# Designing a nanobody against a single-stranded DNA-binding protein

The target is a single-stranded DNA-binding protein from Bacteroidota, possibly one domain of it: MNIIGRLTKDASLHTLGNGRQVVNFSIAVSEQYHGKEGQSIQRTEYFDCAYWISPGVAAILTKGALVELTGFVSARAWVRKDGEAVAGLKFHTSRIKLHQGGKKQQAALDTARHPATADINSQEDLPF

The starting nanobody, numbered sequentially along its chain: EVQLVESGGGLVQAGGSLRLSCVASGIIVEYSGLAWYRQPPGNERDWVATIYRERIVYADSVKGRFTVSRDNAKNTLYLQMNSLEPEDTATYYCWDYFSPIWGQGTLVTVSS

The two are predicted to dock like this:
């Protein structure tokens, strides 16, 4: 399954006790639909993402970056102290496609005749 | 056409220092996401460090010993390697996340 959204903050890189490294980030996924009277309504959902394959990518996953993620989603629910039921969405990321949306980065890519998109986590294209 | 040319490798004693260069053409180093990788003899390539804008991340094995930097006027990426150990022996490569192409690499040999 694929989701497309923007990072809410810079990604973080963590090393776990067993030596495994994980890249953690959150993305905002927005949709628009029209209400009964044609007004535009926006709904935003947040995904807590984990990526285990190429830890160096944490540096290029910055706040506001537009990404397309391939992987699977899981939901967790719990009950808060006040009795309120809440849920969170986790995204187990197998592939990241970074779309260069920044004006400064796009100008540099145009000058260098760079691809407008990068496929960061194709195992065939990465050195691991 | 994009090219990445690594240089500065050689033979160095354990505890020594070496600076590697990666000269780029066809891309602008300042705006690219760039990494150093290394391939020890008979092994797969390992990630060393990544630099993008103000963000730099290092593999735990080199943190505190290696420093990544850029010279935007020369369109060049550097890797300063200090306190070298025999396990740092490898062919070192630079990599661009936005134009995924490898250079020829530069060999670093650390002798005891």
């Amino acid at each position: 399954m694929n989701i497309i959204g923007r990072l809410t903050k810079d990604a973080s890189l963590h090393t776990l006790g067993n030596g495994r490294q994980v890249v953690n980030f959150s993305i905002a996924v927005s949709e628009q639909y029209h209400g009964k009277e044609g007004q535009s309504i926006q709904r935003t959902e947040y995904f807590d993402c984990a990526y285990w394959i190429s830890p160096g990518v944490a540096a290029i996953l910055t706040k506001g970056a537009l990404v397309e993620l391939t992987g699977f989603v899981s939901a967790r629910a719990w009950v808060r102290k006040d009795g309120e039921a809440v849920a969170g969405l986790k995204f187990h990321t197998s592939r990241i496609k970074l779309h260069q949306g920044g004006k400064k980065q796009q100008a540099a890519l145009d000058t260098a005749r760079h691809p407008a998109t990068a496929d960061i986590n194709s195992q065939e294209d990465l050195p691991f | 056409e994009v090219q990445l040319v690594e240089s500065g490798g050689g033979l160095v004693q354990a505890g020594g220092s070496l600076r590697l260069s990666c000269v780029a053409s066809g891309i602008i180093v300042e705006y690219s996401g760039l990494a150093w990788y290394r391939q020890p003899p008979g092994n797969e390539r390992d990630w060393v460090a990544t630099i993008y804008r103000e963000r730099i991340v290092y593999a735990d094995s080199v943190k505190g010993r290696f420093t990544v930097s850029r010279d935007n006027a020369k369109n060049t990426l550097y890797l300063q390697m200090n306190s070298l150990e025999p396990e740092d022996t490898a062919t070192y490569y630079c990599w661009d996340y936005f134009s995924p192409i490898w250079g020829q690499g530069t060999l670093v040999t650390v002798s005891s």

All structures and binding effects here are model predictions, so experiments might show something different.

## CDR2 and the end of CDR3

With T50R+S99R, the predicted association of the binder with the target deteriorates sharply. In the starting design, binder T50 lies against G56 and A59 of a target helix and hydrogen-bonds to the G56 backbone, while binder S99 hydrogen-bonds to target H114. The mutant cannot be placed reliably. A long, charged arginine may not fit where a small hydroxyl side chain sits, though either swap could be responsible. The starting design remains the current lead.

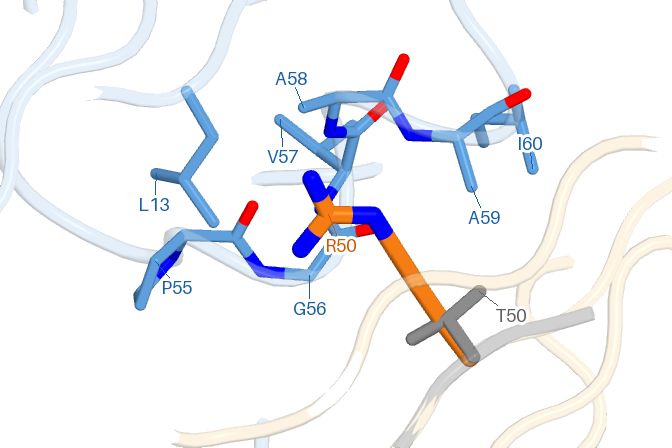
T50R overlaid on the earlier pose, with the old side chain in gray, the new one in orange, and target residues including G56, A59 and I60 in blue. Dashes in these pictures mark polar contacts in a single prediction; only those that persist from model to model count as bonds in the text.

P100A is likely an improvement in predicted binding. Neither proline nor alanine at this CDR3 position keeps a steady contact with the target, and binder D60 loses its hydrogen bond to target T15, so the contacts do not explain the gain. Removing proline's backbone constraint may let the loop settle differently. This mutant becomes the current lead.

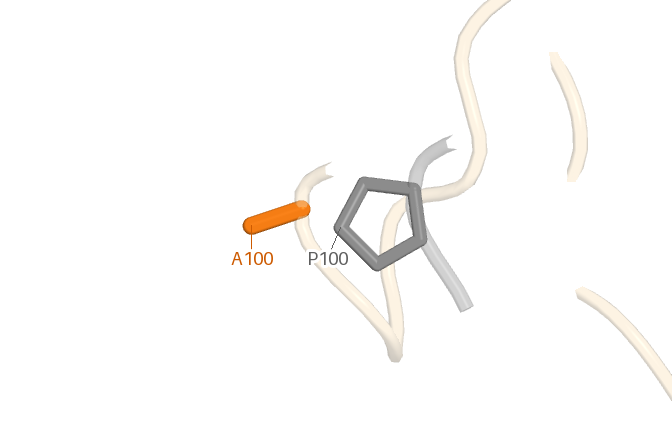
P100A, with no target residue near enough to be drawn.

Within the binder, Y97R+S99N greatly decreases the computed affinity for the target. Binder Y97 rests on V57 and I60 of the target helix, whereas binder S99 now only grazes target H114. No dependable binding arrangement emerges for the mutant. Putting a charge against two hydrophobic side chains is a plausible cause, although the asparagine may contribute.

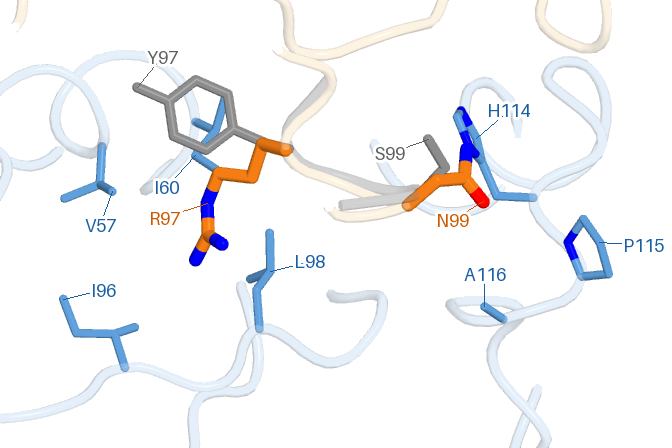
Y97R+S99N overlaid on the earlier pose, near target V57, I60 and H114.

## CDR1 and the aromatic residues of CDR3

With G26Y+S32K+G33V, the modelled association seems to weaken greatly. In the current lead, binder G26 and G33 brush target A112 and I60 respectively, and binder S32 hydrogen-bonds to target H114. All three swaps enlarge small CDR1 residues, and two remove the flexibility of glycine. Crowding or a distorted loop could explain why the mutant has no well-defined position on the target.

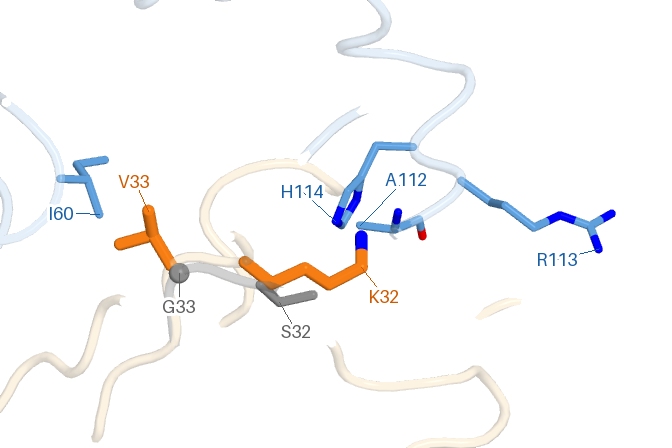
S32K+G33V overlaid on the earlier pose, near target I60, A112, R113 and H114.

F98W is likely a major setback for predicted binding. Binder F98 nestles against target L98, L109 and H114, and with tryptophan there the complex can no longer be modelled with confidence. This single swap shows that being aromatic is not enough. The larger indole probably has the wrong size or shape for the space that the phenyl ring fills.

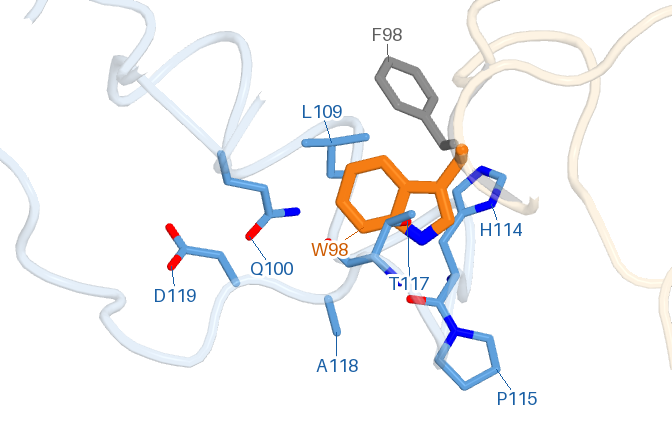
F98W overlaid on the earlier pose, near target Q100, L109 and H114.

The D96E+F98L change decreases the binder's expected affinity. Binder D96 has only a glancing contact with target H114, and glutamate finds no steady partner. The new leucine still meets target L98, but trades target L109 and H114 for Q100. The binder shifts, gaining a contact between its Y31 and target L109 while losing others, including that of its T50 with target A59. Leucine may replace the flat ring imperfectly, though its effect cannot be separated from that of D96E.

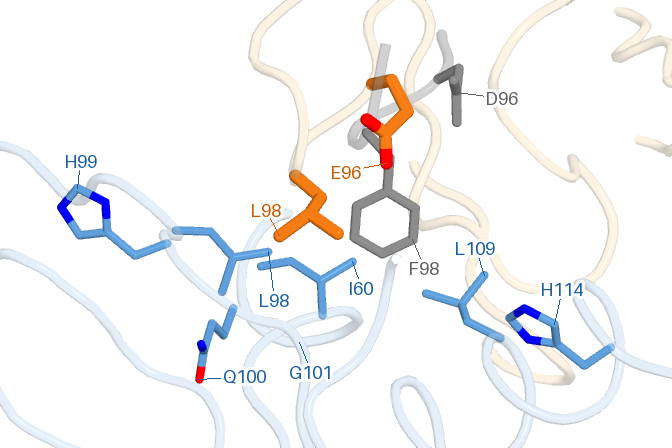
D96E+F98L, with target L98, Q100, L109 and H114.

With Y31N+Y97F, the computed association seems to deteriorate. Binder Y31 leans on target A108, whereas asparagine makes no lasting contact. Phenylalanine at binder position 97 preserves the packing against target V57 and I60. As the binder moves, its R53 gains a hydrogen bond to the backbone of target G102, but its T50 stops packing against target G56 and its R55 loses a bond to the backbone of target A11. The cost could come from either swap.

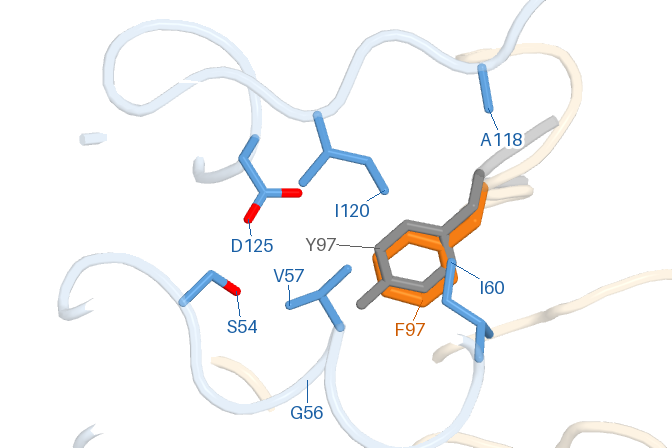
Y97F, with target S54, G56, V57 and I60.

Y97L+F98E is predicted to be a severe setback. It removes both CDR3 rings, which together cover target V57, I60, L98, L109 and H114, and leaves no trustworthy placement. Burying a carboxylate among hydrophobic side chains is generally costly, so glutamate is a reasonable suspect, but leucine may also cover the helix less well than tyrosine. The current lead still carries only P100A.

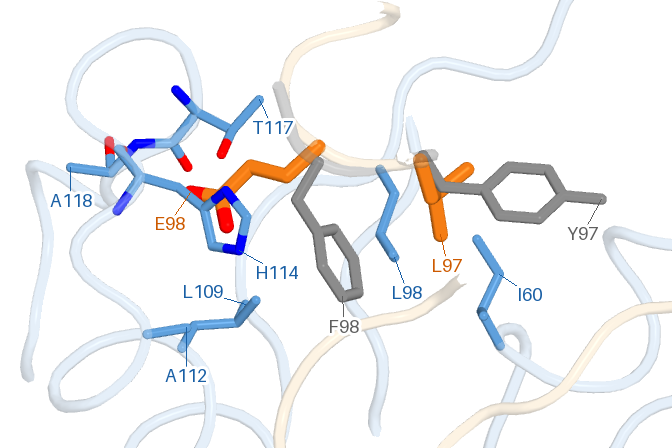
Y97L+F98E overlaid on the earlier pose, near target I60, L98, L109 and H114.

## CDR2 and the edges of the interface

Within the binder, Y31D+V57I+S99A increases the predicted affinity. Binder position 31 gives up target A108 for a faint contact with target R113, and binder A99 only skims target A116. Isoleucine at binder position 57 keeps valine's contacts with target G56 and A59 but not with L13.

The binder also repositions: its T50 reaches target I60, its R53 hydrogen-bonds to the backbone of target G102, and its R55 meets target T62. These gains may outweigh the losses, which include the contact of binder I27 with target H114, but no single swap can take the credit. All three are carried forward in the current lead.

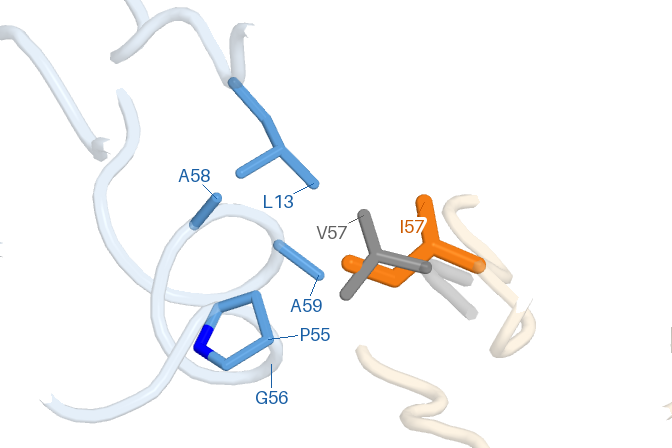
V57I, with target L13, G56 and A59.

With R53I+R55F, the modelled association appears to weaken. Besides the bond from binder R53 to target G102, the current lead has binder R55 forming a salt bridge with target D10 and a hydrogen bond to the backbone of target A59. In the shifted mutant, isoleucine lies against target K104, and phenylalanine hardly reaches target A59 and T62. Such modest packing apparently cannot repay the lost polar interactions.

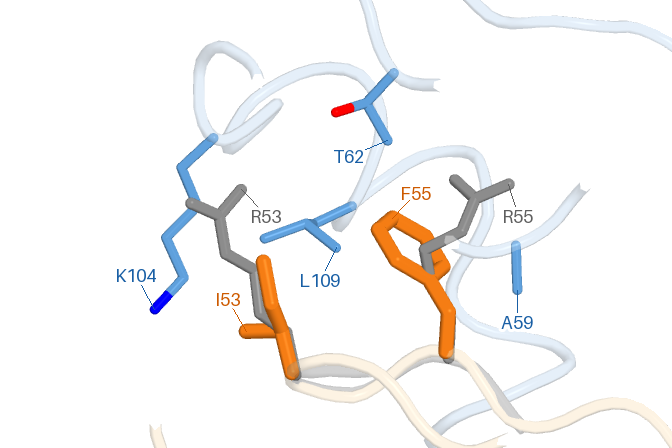
R53I+R55F with the old binder overlaid on the new pose, near target A59, T62 and K104.

R53K is likely a setback for computed binding. Lysine keeps the positive charge, yet loses the bond to target G102 and finds no stable substitute. The binder shifts, and new contacts from its R55 to target A58 and its W102 to target P127 do not compensate. This isolated swap suggests that arginine's reach and hydrogen-bonding geometry matter here beyond its charge.

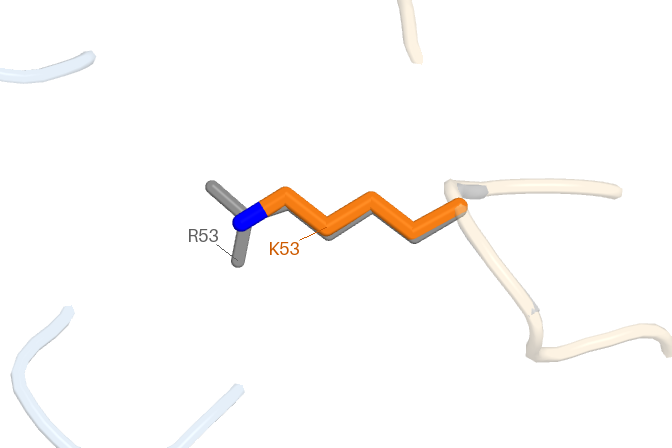
R53K with the old binder overlaid on the new pose, and no target residue near enough to be drawn.

The I28T+R55K change increases the binder's expected affinity. In CDR1, threonine gives up the contact of I28 with target A112. Binder K55 retains the salt bridge with target D10 and the packing against target A59, but drops the backbone hydrogen bond and the contact with target T62. The pose shifts, and the contacts do not account for the gain. Lysine does preserve the charge pairing here, whereas at position 53 it fails to preserve a backbone bond. This mutant becomes the current lead.

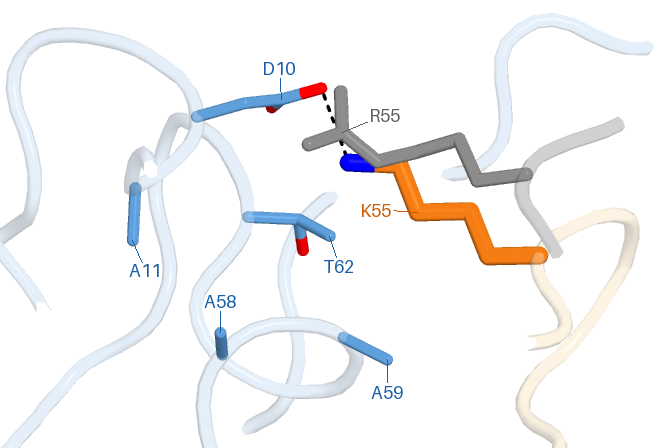
R55K, with target D10, A59 and T62.

## The target helix and its neighboring loops

With S32T+T50L+I57F, the predicted association deteriorates markedly, and the binder's placement becomes uncertain. Binder S32 has no regular partner in the current lead, but binder T50 and I57 both sit against target G56 and A59. Leucine cannot make threonine's side-chain hydrogen bond to the G56 backbone, and two larger side chains may hold CDR2 away from the helix.

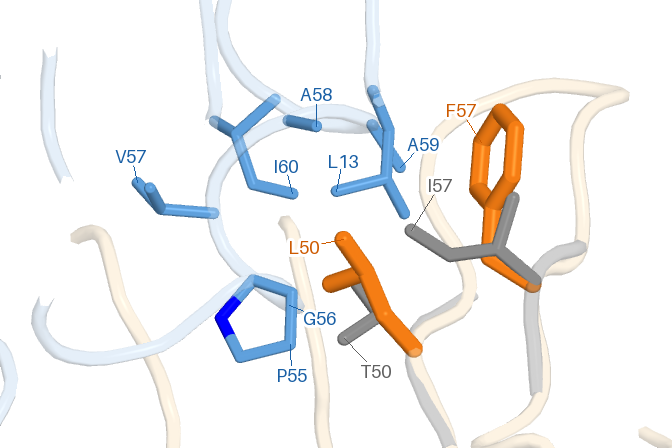
T50L+I57F overlaid on the earlier pose, near target G56, A59 and I60.

S32D+I57W+Y97I is likely a large setback, with no reliable complex predicted. Binder Y97 now hydrogen-bonds to the backbone of target V57 and packs against target V57, I60 and L98. Isoleucine offers neither its ring nor its hydroxyl. Tryptophan may also crowd the helix, and aspartate adds a charge to CDR1, so the cause remains open.

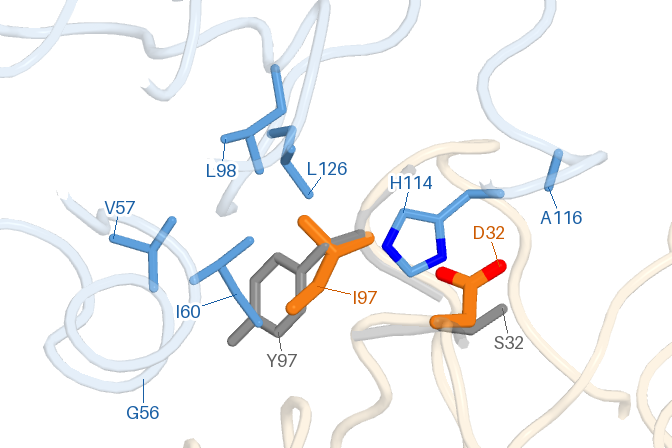
S32D+Y97I overlaid on the earlier pose, near target V57, I60 and L98.

Within the binder, D31Y+K55L greatly decreases the modelled affinity. Binder D31 only brushes target K104, while binder K55 supplies the salt bridge to target D10, which leucine cannot form. The mutant has no convincing position on the target. Losing the charge pair would agree with the result for R53I+R55F, but the restored tyrosine might also fit poorly now that the binder has moved.

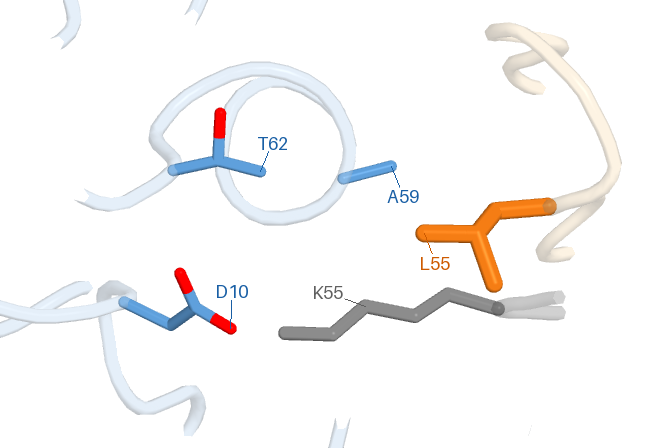
K55L, with target D10, A59 and T62.

With D31E+R53F+F98W, the computed association seems to deteriorate severely, and the binder adopts a different pose. Its E31 has no steady partner, and its position 53 leaves target G102 and K104 for L98 and H99. Where binder F98 lies against target I60, L98, Q100 and G101, tryptophan instead meets target E68, R95, I96 and K97. The loss is consistent with the single swaps R53K and F98W, and shows that new contacts need not mean a better interface.

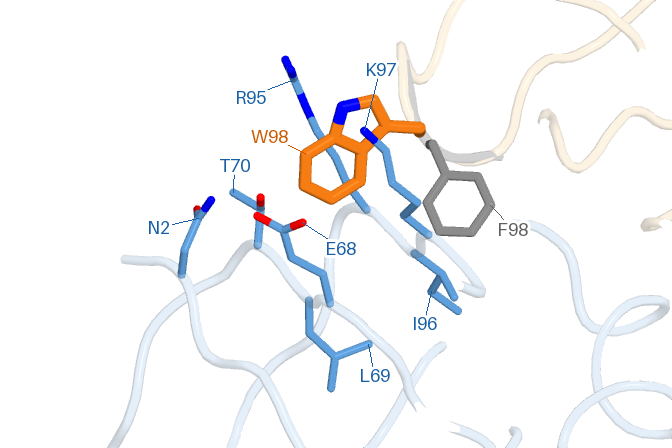
F98W with the old binder overlaid on the new pose, near target E68, R95, I96 and K97.

## The whole interface

The best design carries I28T+Y31D+R55K+V57I+S99A+P100A. It is predicted to bind far better than the starting design, although confidence in its modelled interface is only moderate.

Its sequence is: EVQLVESGGGLVQAGGSLRLSCVASGITVEDSGLAWYRQPPGNERDWVATIYREKIIYADSVKGRFTVSRDNAKNTLYLQMNSLEPEDTATYYCWDYFAAIWGQGTLVTVSS

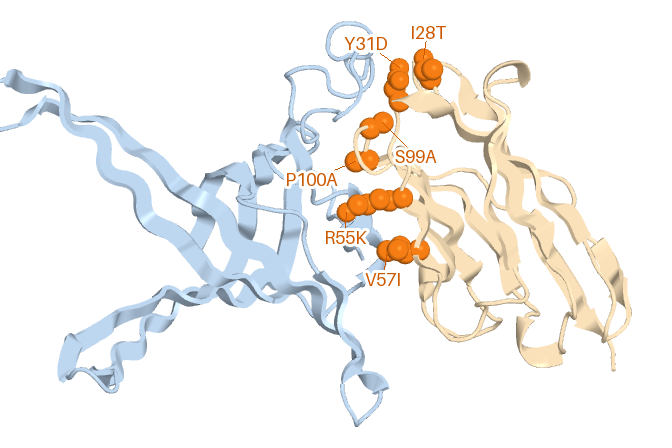
The final complex, with the target in pale blue, the binder in pale orange, and side chains that differ from the start as orange spheres.

The predictions favor a binder that fits closely around the target helix from P55 to I60. Against target G56 and A59, they favor a small hydrogen-bonding threonine at binder position 50 and a branched aliphatic residue at 57. In CDR3, they favor Y97 and F98 over the hydrophobic patch around target I60 and L98. Binder Y37, W47 and Y52 also touch the helix or its flanks, but no mutant tests them.

Around this core, the predictions favor arginine at binder position 53, reaching the backbone of target G102, and lysine or arginine at 55, pairing with target D10. Single swaps argue most clearly against tryptophan at binder position 98 and lysine at 53. Combined swaps suggest, less directly, avoiding bulkier residues at 50 and 57, charged or aliphatic replacements for the CDR3 rings, and hydrophobic replacements for the positive side chains at 53 and 55.